# A minibinder against 4-carboxymuconolactone decarboxylase

The surface covered by this binder lay on 4-carboxymuconolactone decarboxylase from Actinomycetota, where a largely nonpolar helical face was bordered by loops bearing charged and hydrophobic side chains. All structures and binding outcomes described here were computed by a structure prediction model, and none was measured experimentally.

Target sequence: MDGPVMRLPPLDESDLSEEQEALRRSVVGTRTGLGEDVWQRGPFGVWQHAAGVGQPSCDLGAAVRFGTQIPGDLREAAICTVGAFYKSKFEFAAHKAIGIAEGLSSAALDRLAKGESPGWTEGLDAVHRYTISLLEQHMVTEELHSEIVALLGHRGAVELVTTIGYYSLISLTLNAFDVQLPTDMTDPWPMR

Starting binder, 63 residues: SLADHLLVQLYKFRKDNKIEDPQEVVERFIAKVRAGEAGEYGVSPSDIPELKNTSYIFLDIAF

This is the structural model for those sequences.
């Protein structure tokens, strides 16, 4: 027996407020194609219940996803590190797939999910250490800051921090409302 | 799992062909699979039902 898709009541398109309908149209319009139900899924389904914060959250997501110059492998290393830190199963499973397509090792991402060192080197290692430092130590040293600026420039450092913050928002959102992983995808933490 | 594999291949296909529009990725990849031309991705026409399900996830991950 399948439980509910998330810890929120389902919404009917016909019952949406004006603000909710505007968000639905915005989400559907920016994710064109076969996904007309996208407004009900993942974090979009959560944000639909509170469109006043949902719309800015969607706008930030688009900026983070499409408006940065961070190399894809570095970006996905940061995102997977955030997802593993929060044990956000849908976020991690999805971004593991994207990360593999960007050149990340599946084995490294599996180690990351277990709380082990992913074994990354050079830029991947720097991004991982930076992300962990922000999440666990709530700061970065001058030395680590300098490593990231050398790697990404000042613009890229700001984009990286914003990416980490956005995917922390995503992690908390998915976890708080128990957003279910599609049954065909591998759950990184099946015993949880 | 098959879904995990197909999702990876959709993103690889996107990257290989430099396609910006996620819907175009899905449409072109399904067409390629249906034509029997996706062997380099390890995907066959018998995978199309799961590919359609995975494609929905692919569009959903646009967050």

Each trial mutated the baseline, meaning the best design up to that point.

## The binder's ends and the rim of the site

Trial 1 changed alanine 3 to leucine and phenylalanine 63 to arginine. Ala3 had rested against target Asp184, while Phe63 had nestled among target Pro43, Phe44, Phe90 and Ile170, its backbone hydrogen-bonded to Arg65 and Tyr167. The prediction suggested poorer binding, and the pair was dropped. The variant could not be placed reliably. A charge among nonpolar residues may have been costly, but the leucine could also have been responsible.

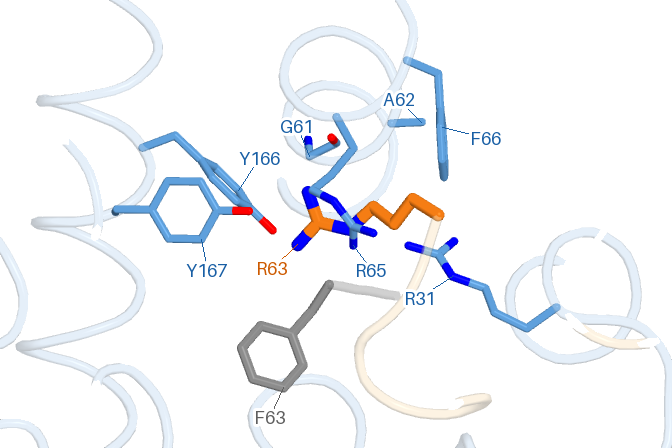
Phenylalanine 63 to arginine is overlaid on the earlier pose near target Arg65, Phe66 and Tyr167, with the old side chain gray, the new one orange and target residues blue. Only one of the repeated predictions is pictured each time, with dashes for its possible hydrogen bonds; only those that persist from model to model count as bonds in the text.

Trial 2 changed aspartate 21 to phenylalanine, in a binder loop where the aspartate had only grazed target Thr32. Per the model, binding moved sharply downward from the baseline. No dependable arrangement emerged, and so faint an original contact did not explain so large a loss.

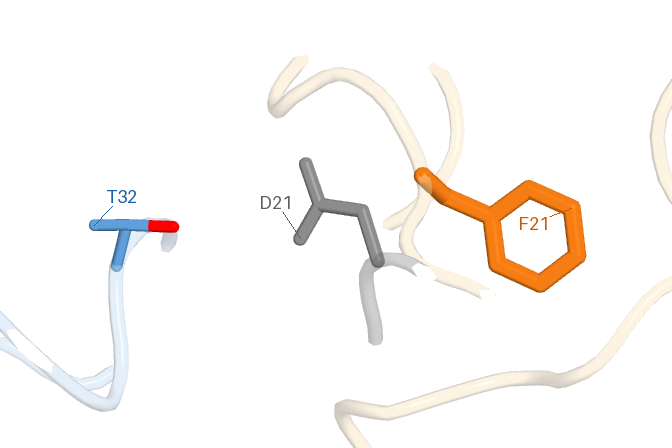
Aspartate 21 to phenylalanine is overlaid on the earlier pose beside target Thr32.

Trial 3 looked at lysine 15 to arginine, in the binder's first helix, where the lysine had formed a salt bridge with target Glu102. The predicted call was little change in binding, so Lys15 stayed. Arginine kept the bridge and added a hydrogen bond to the backbone of target Ala101, while binder Leu59 lost touch with target Leu34. Either positive side chain appeared to serve.

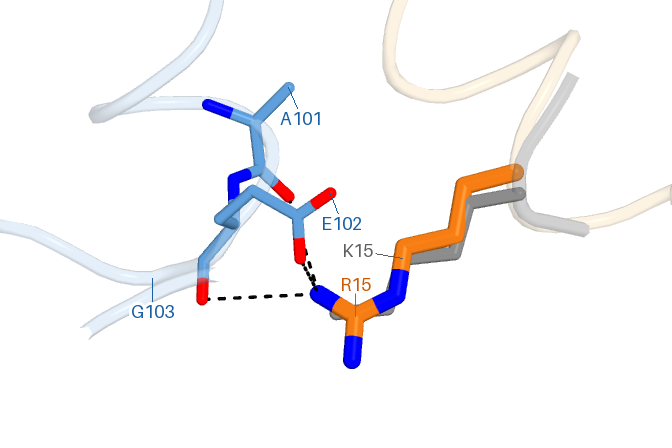
Lysine 15 to arginine is shown with target Ala101, Glu102 and Gly103.

Trial 4 changed aspartate 21 to glutamate, again at the glancing contact with target Thr32. Recognition of the target was expected to continue essentially unaltered, and Asp21 was retained. The longer acid made a hydrogen bond to Thr32, which perhaps gained little because it replaced bonds to water.

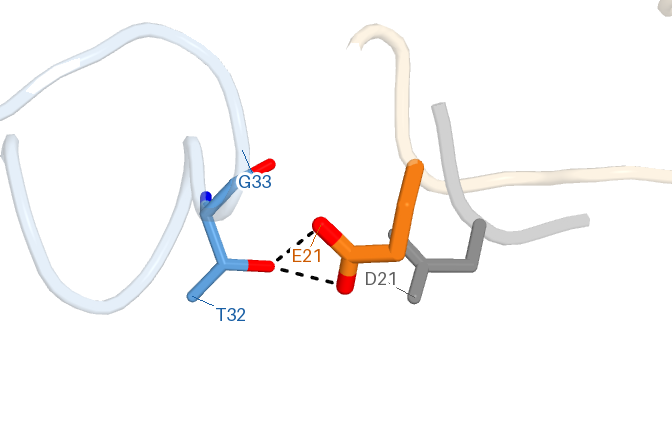
Aspartate 21 to glutamate is shown with target Thr32 and Gly33.

Trial 5 changed aspartate 21 to leucine, putting a nonpolar group of similar size in place of the acid beside target Thr32. Modelled binding was severely compromised, and the binder's position became uncertain. Since glutamate had been tolerated, lost charge or polarity seemed a likelier cause than size.

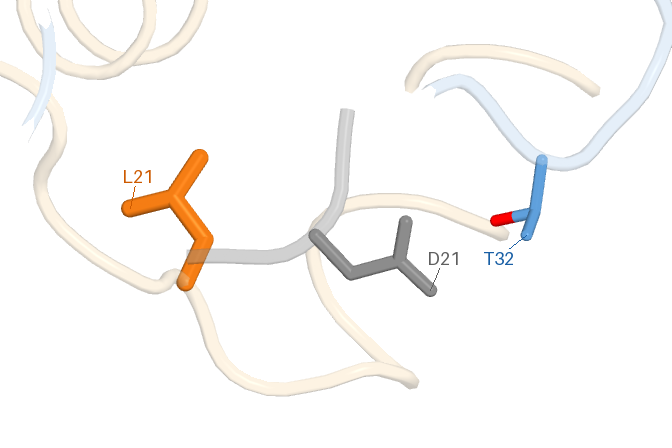
Aspartate 21 to leucine is superimposed on the earlier pose near target Thr32.

## The first helix and its flanking loops

Trial 6 changed arginine 14 to valine, removing a positive charge that had sat close to target Arg65. According to the model, this decreased binding and left no trustworthy placement. Any relief of repulsion may have been outweighed by valine's poor fit to a helix, where its branching crowds the backbone.

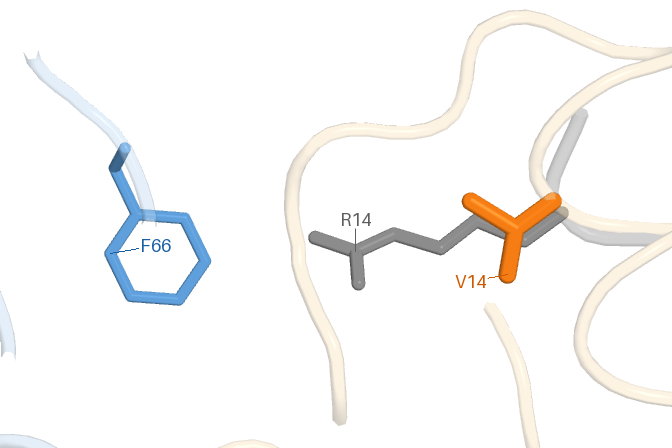
Arginine 14 to valine is shown with target Phe66.

Trial 7 changed valine 8 to alanine. The valine had pressed against Ala97 and Ile100 on the target's helical face. The calculation suggested much poorer binding and could not settle on a bound structure. A lone methyl group was probably too small to fill the space between the helices.

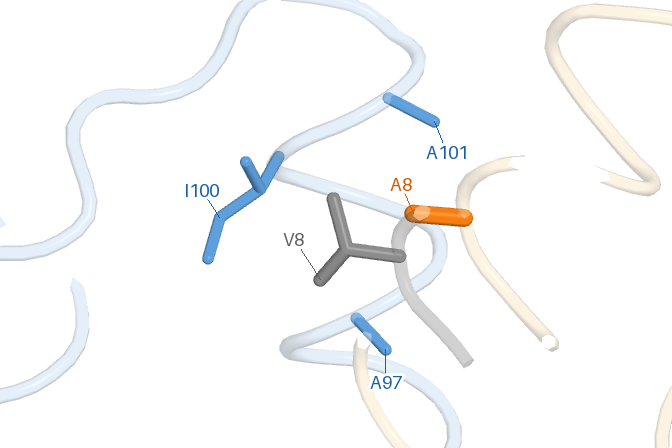
Valine 8 to alanine is shown facing target Ala97, Ile100 and Ala101.

Trial 8 combined valine 8 to tyrosine, at that same contact, with glutamate 50 to lysine, whose original acid had lain near the like-charged target Asp184. Predicted binding moved downward relative to the baseline, with no reliable geometry to inspect. Tyrosine may have been too bulky for a spot that suited valine, although its effect could not be separated from the lysine's.

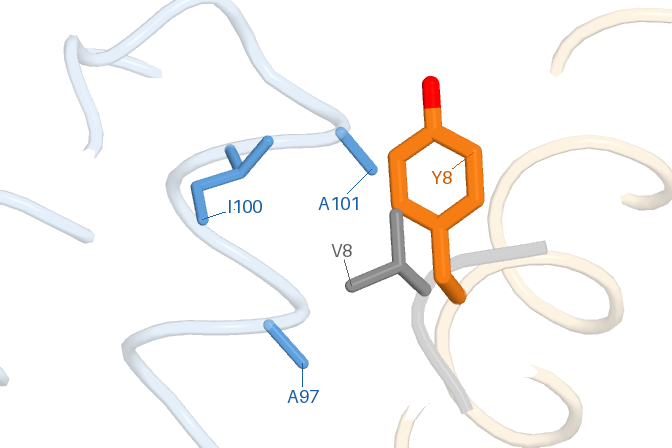
Valine 8 to tyrosine is shown facing target Ala97, Ile100 and Ala101.

Trial 9 examined aspartate 21 to tyrosine, back at the light touch on target Thr32. The predicted call was greatly reduced binding, without a convincing placement. Phenylalanine, leucine and tyrosine had now all fared badly where glutamate was neutral. The loop may have needed an acidic residue to hold its shape, though the contacts could not establish that.

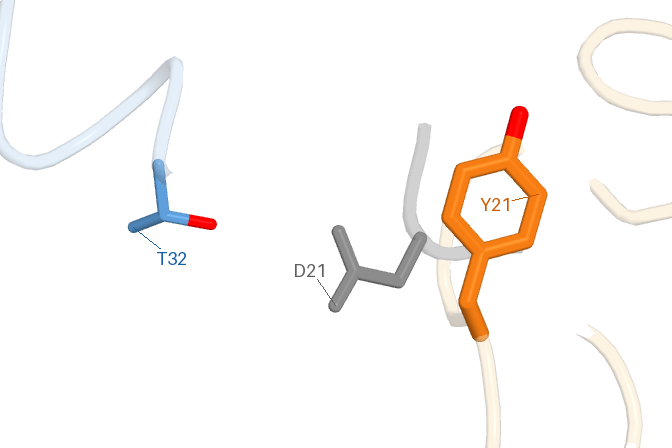
Aspartate 21 to tyrosine is overlaid on the earlier pose next to target Thr32.

Trial 10 changed aspartate 4 to histidine. The aspartate had hydrogen-bonded to both the backbone and side chain of target Thr186. Recognition was expected to deteriorate, and the complex was poorly defined. A histidine ring probably could not reproduce the way a carboxylate accepted those bonds.

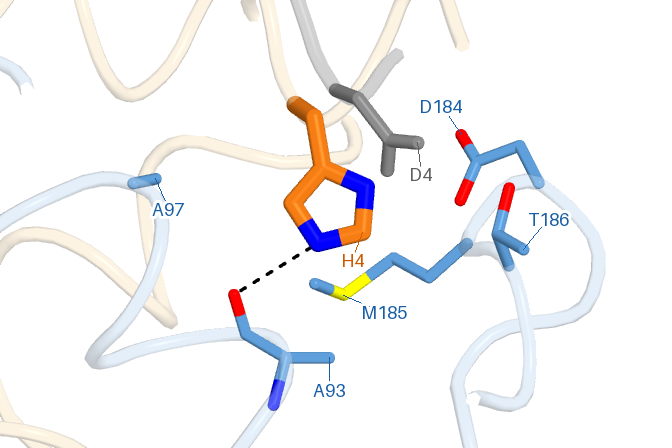
Aspartate 4 to histidine is shown with target Asp184, Met185 and Thr186.

Trial 11 changed serine 1 to tyrosine and alanine 3 to glutamate. Ser1 had hydrogen-bonded to the backbone of target Asp184, which Ala3 also touched. Binding was predicted to be compromised, so the starting design remained the baseline. No firm placement was obtained. Repulsion between the new acid and Asp184 was one plausible cause, and loss of the serine's bond was another.

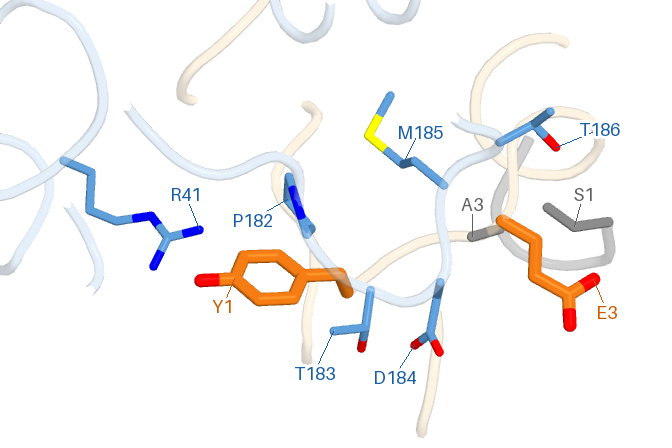
Serine 1 to tyrosine and alanine 3 to glutamate are overlaid on the earlier pose near target Asp184, Met185 and Thr186.

## The fourth helix and target Arg41

Trial 12 changed tyrosine 56 to glutamate, in the binder's fourth helix, where the ring had leaned on target Arg41. According to the model, binding increased, and this variant became the baseline. Glu56 made no persistent contact with the target, so direct contacts did not explain the gain. Longer-range attraction to the arginine was one possibility.

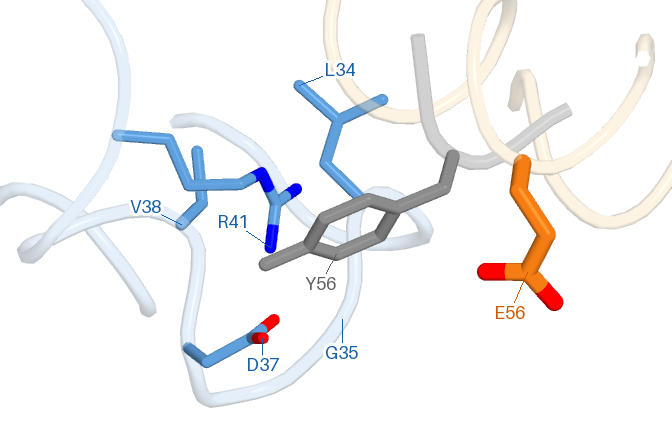
Tyrosine 56 to glutamate is shown with target Leu34, Asp37, Val38 and Arg41.

Trial 13 changed aspartate 60 to leucine. The aspartate had lain against target Arg41 and formed a salt bridge with it. The prediction suggested better binding, and Leu60 was carried forward with Glu56. Leucine gave up the bridge but still touched Arg41. An arginine's hydrocarbon stem can suit a nonpolar neighbor, and leucine probably cost less to withdraw from water than aspartate did.

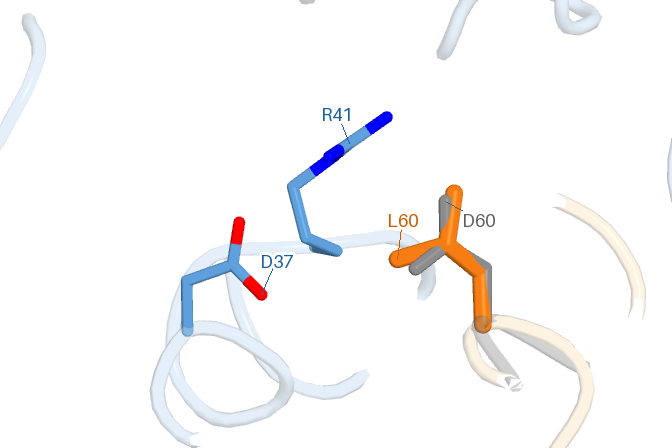
Aspartate 60 to leucine is shown with target Asp37 and Arg41.

## The target's helical face and the adjoining loop

Trial 14 changed lysine 12 to methionine, where the lysine had rested on target Ala101. Per the model, binding moved far downward, and Lys12 was kept. The binder could no longer be positioned with confidence. Methionine should have been able to make a similar contact, so the charge may have mattered in a way the contacts did not reveal.

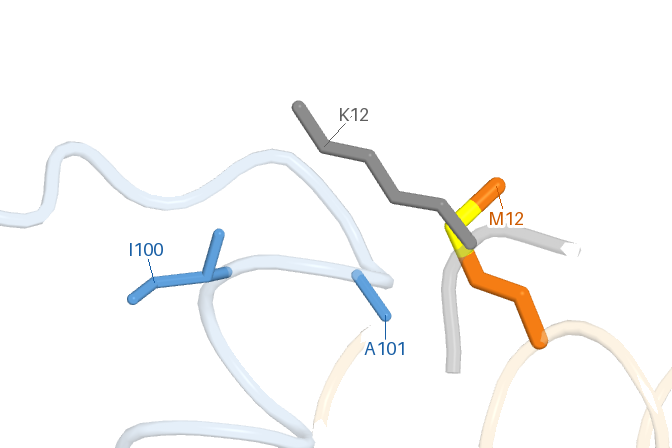
Lysine 12 to methionine is shown with target Ile100 and Ala101.

Trial 15 brought together tyrosine 11 to phenylalanine, isoleucine 57 to phenylalanine and phenylalanine 63 to asparagine. In the baseline, Tyr11 had touched target Ala97 and Ile98, and Ile57 had met target Pro182 and Met185. Phe63 by then lay against target Pro43, Phe90, Glu91 and Ile170, its backbone hydrogen-bonded to His95. The predicted call was enhanced binding, and all three mutations entered the baseline.

The binder shifted on the target. Phe11 kept the tyrosine's partners, Phe57 added target Phe90 and Leu181 to the isoleucine's, and Asn63 only brushed target Arg65 and Phe66. Binder Leu7 gained target Met185 and binder Leu60 gained target Leu34 and Phe44, while binder Ala62 parted from Phe44. Broader nonpolar packing may have outweighed the loss of the terminal ring, but no single mutation could be credited.

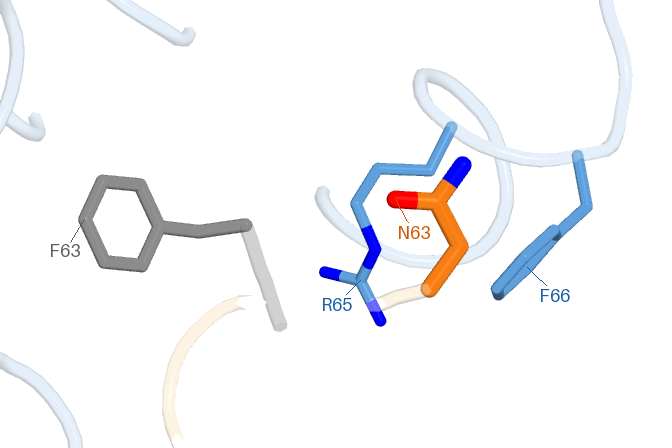
Phenylalanine 63 to asparagine is shown near target Arg65 and Phe66, with the old binder laid onto the new pose.

Trial 16 changed phenylalanine 11 to valine and phenylalanine 57 to tyrosine. The first ring had covered target Ala97 and Ile98, and the second had sat among target Phe90, Leu181, Pro182 and Met185. Recognition was expected to deteriorate greatly, so both phenylalanines stayed.

Val11 touched target Ile98 and Ala101 but no longer Ala97. Tyr57 kept the old partners, added target Ala93 and Ala94, and hydrogen-bonded to the backbone of Phe90 and Ala94. Binder Ala3 and Asn63 picked up target Met185 and Leu34 respectively, whereas binder Asn53 lost its hydrogen bond to target Asp184 and binder Leu60 left Leu34. Burying a hydroxyl may have cost more than its bonds repaid, or valine may have covered the helical face less well.

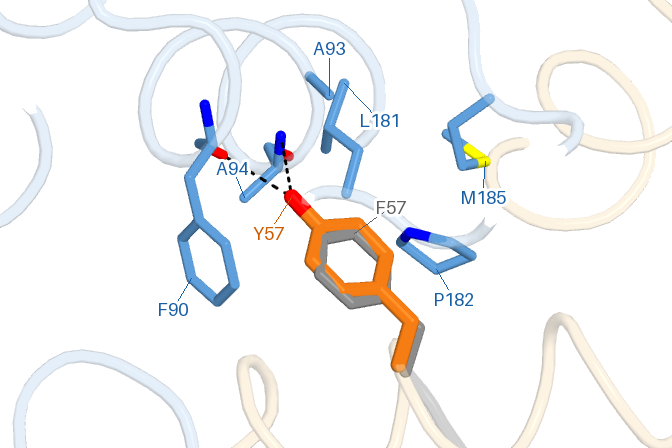
Phenylalanine 57 to tyrosine is shown among target Phe90, Ala93, Ala94, Leu181, Pro182 and Met185.

Trial 17 changed glutamate 50 to methionine and asparagine 53 to lysine. Glu50 had touched target Asp184 despite their shared negative charge, and Asn53 had hydrogen-bonded to it. Computed binding was improved, and both mutations were kept. Met50 lay against Asp184, and Lys53 formed a salt bridge with it. Together they probably turned local repulsion into attraction, though neither was tested alone.

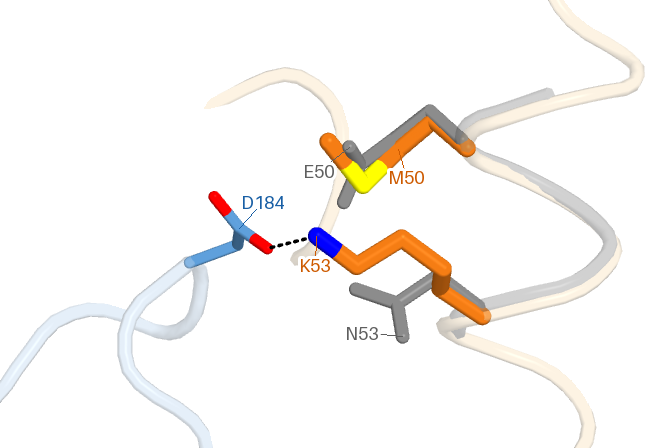
Glutamate 50 to methionine and asparagine 53 to lysine are shown around target Asp184.

## The interface as a whole

The best design was that of trial 17, with predicted binding far better than the start. It carried Phe11, Met50, Lys53, Glu56, Phe57, Leu60 and Asn63.

Final binder: SLADHLLVQLFKFRKDNKIEDPQEVVERFIAKVRAGEAGEYGVSPSDIPMLKKTSEFFLLIAN

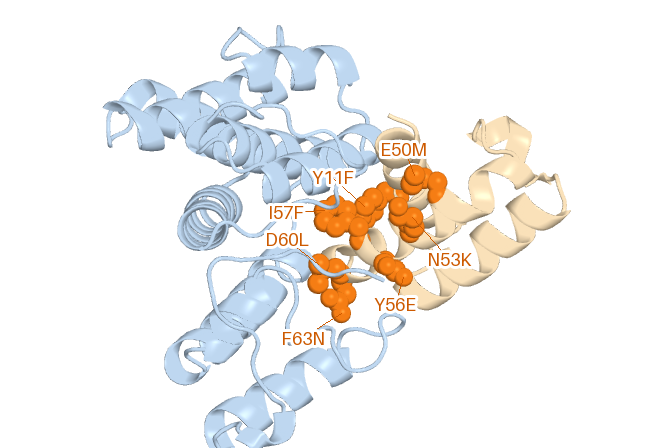
The whole final complex is shown with the target pale blue, the binder pale orange and the side chains that differ from the start as orange spheres.

The predictions favored a nonpolar center built from two binder helices. On the first, Leu7, a medium-sized Val8 and an aromatic Phe11 covered the face around target Ala97. On the fourth, Phe57 spanned target Phe90 and the loop bearing Pro182, Ile61 met target Phe90 and Ala94, and Leu60 reached target Leu34, Arg41, Phe44 and Phe90. Around that center, they favored binder Asp4 for target Thr186, a positive residue at binder position 15 for target Glu102, and the neutral and positive pair at positions 50 and 53 for target Asp184. Glutamate was preferred to tyrosine at position 56.

They argued against hydrophobic replacements for binder Asp21, shrinking Val8, and exchanging Lys12 for methionine or Arg14 for valine. They also disfavored pairing Val11 with Tyr57, a variant that gained hydrogen bonds at position 57 yet lost much of its predicted binding.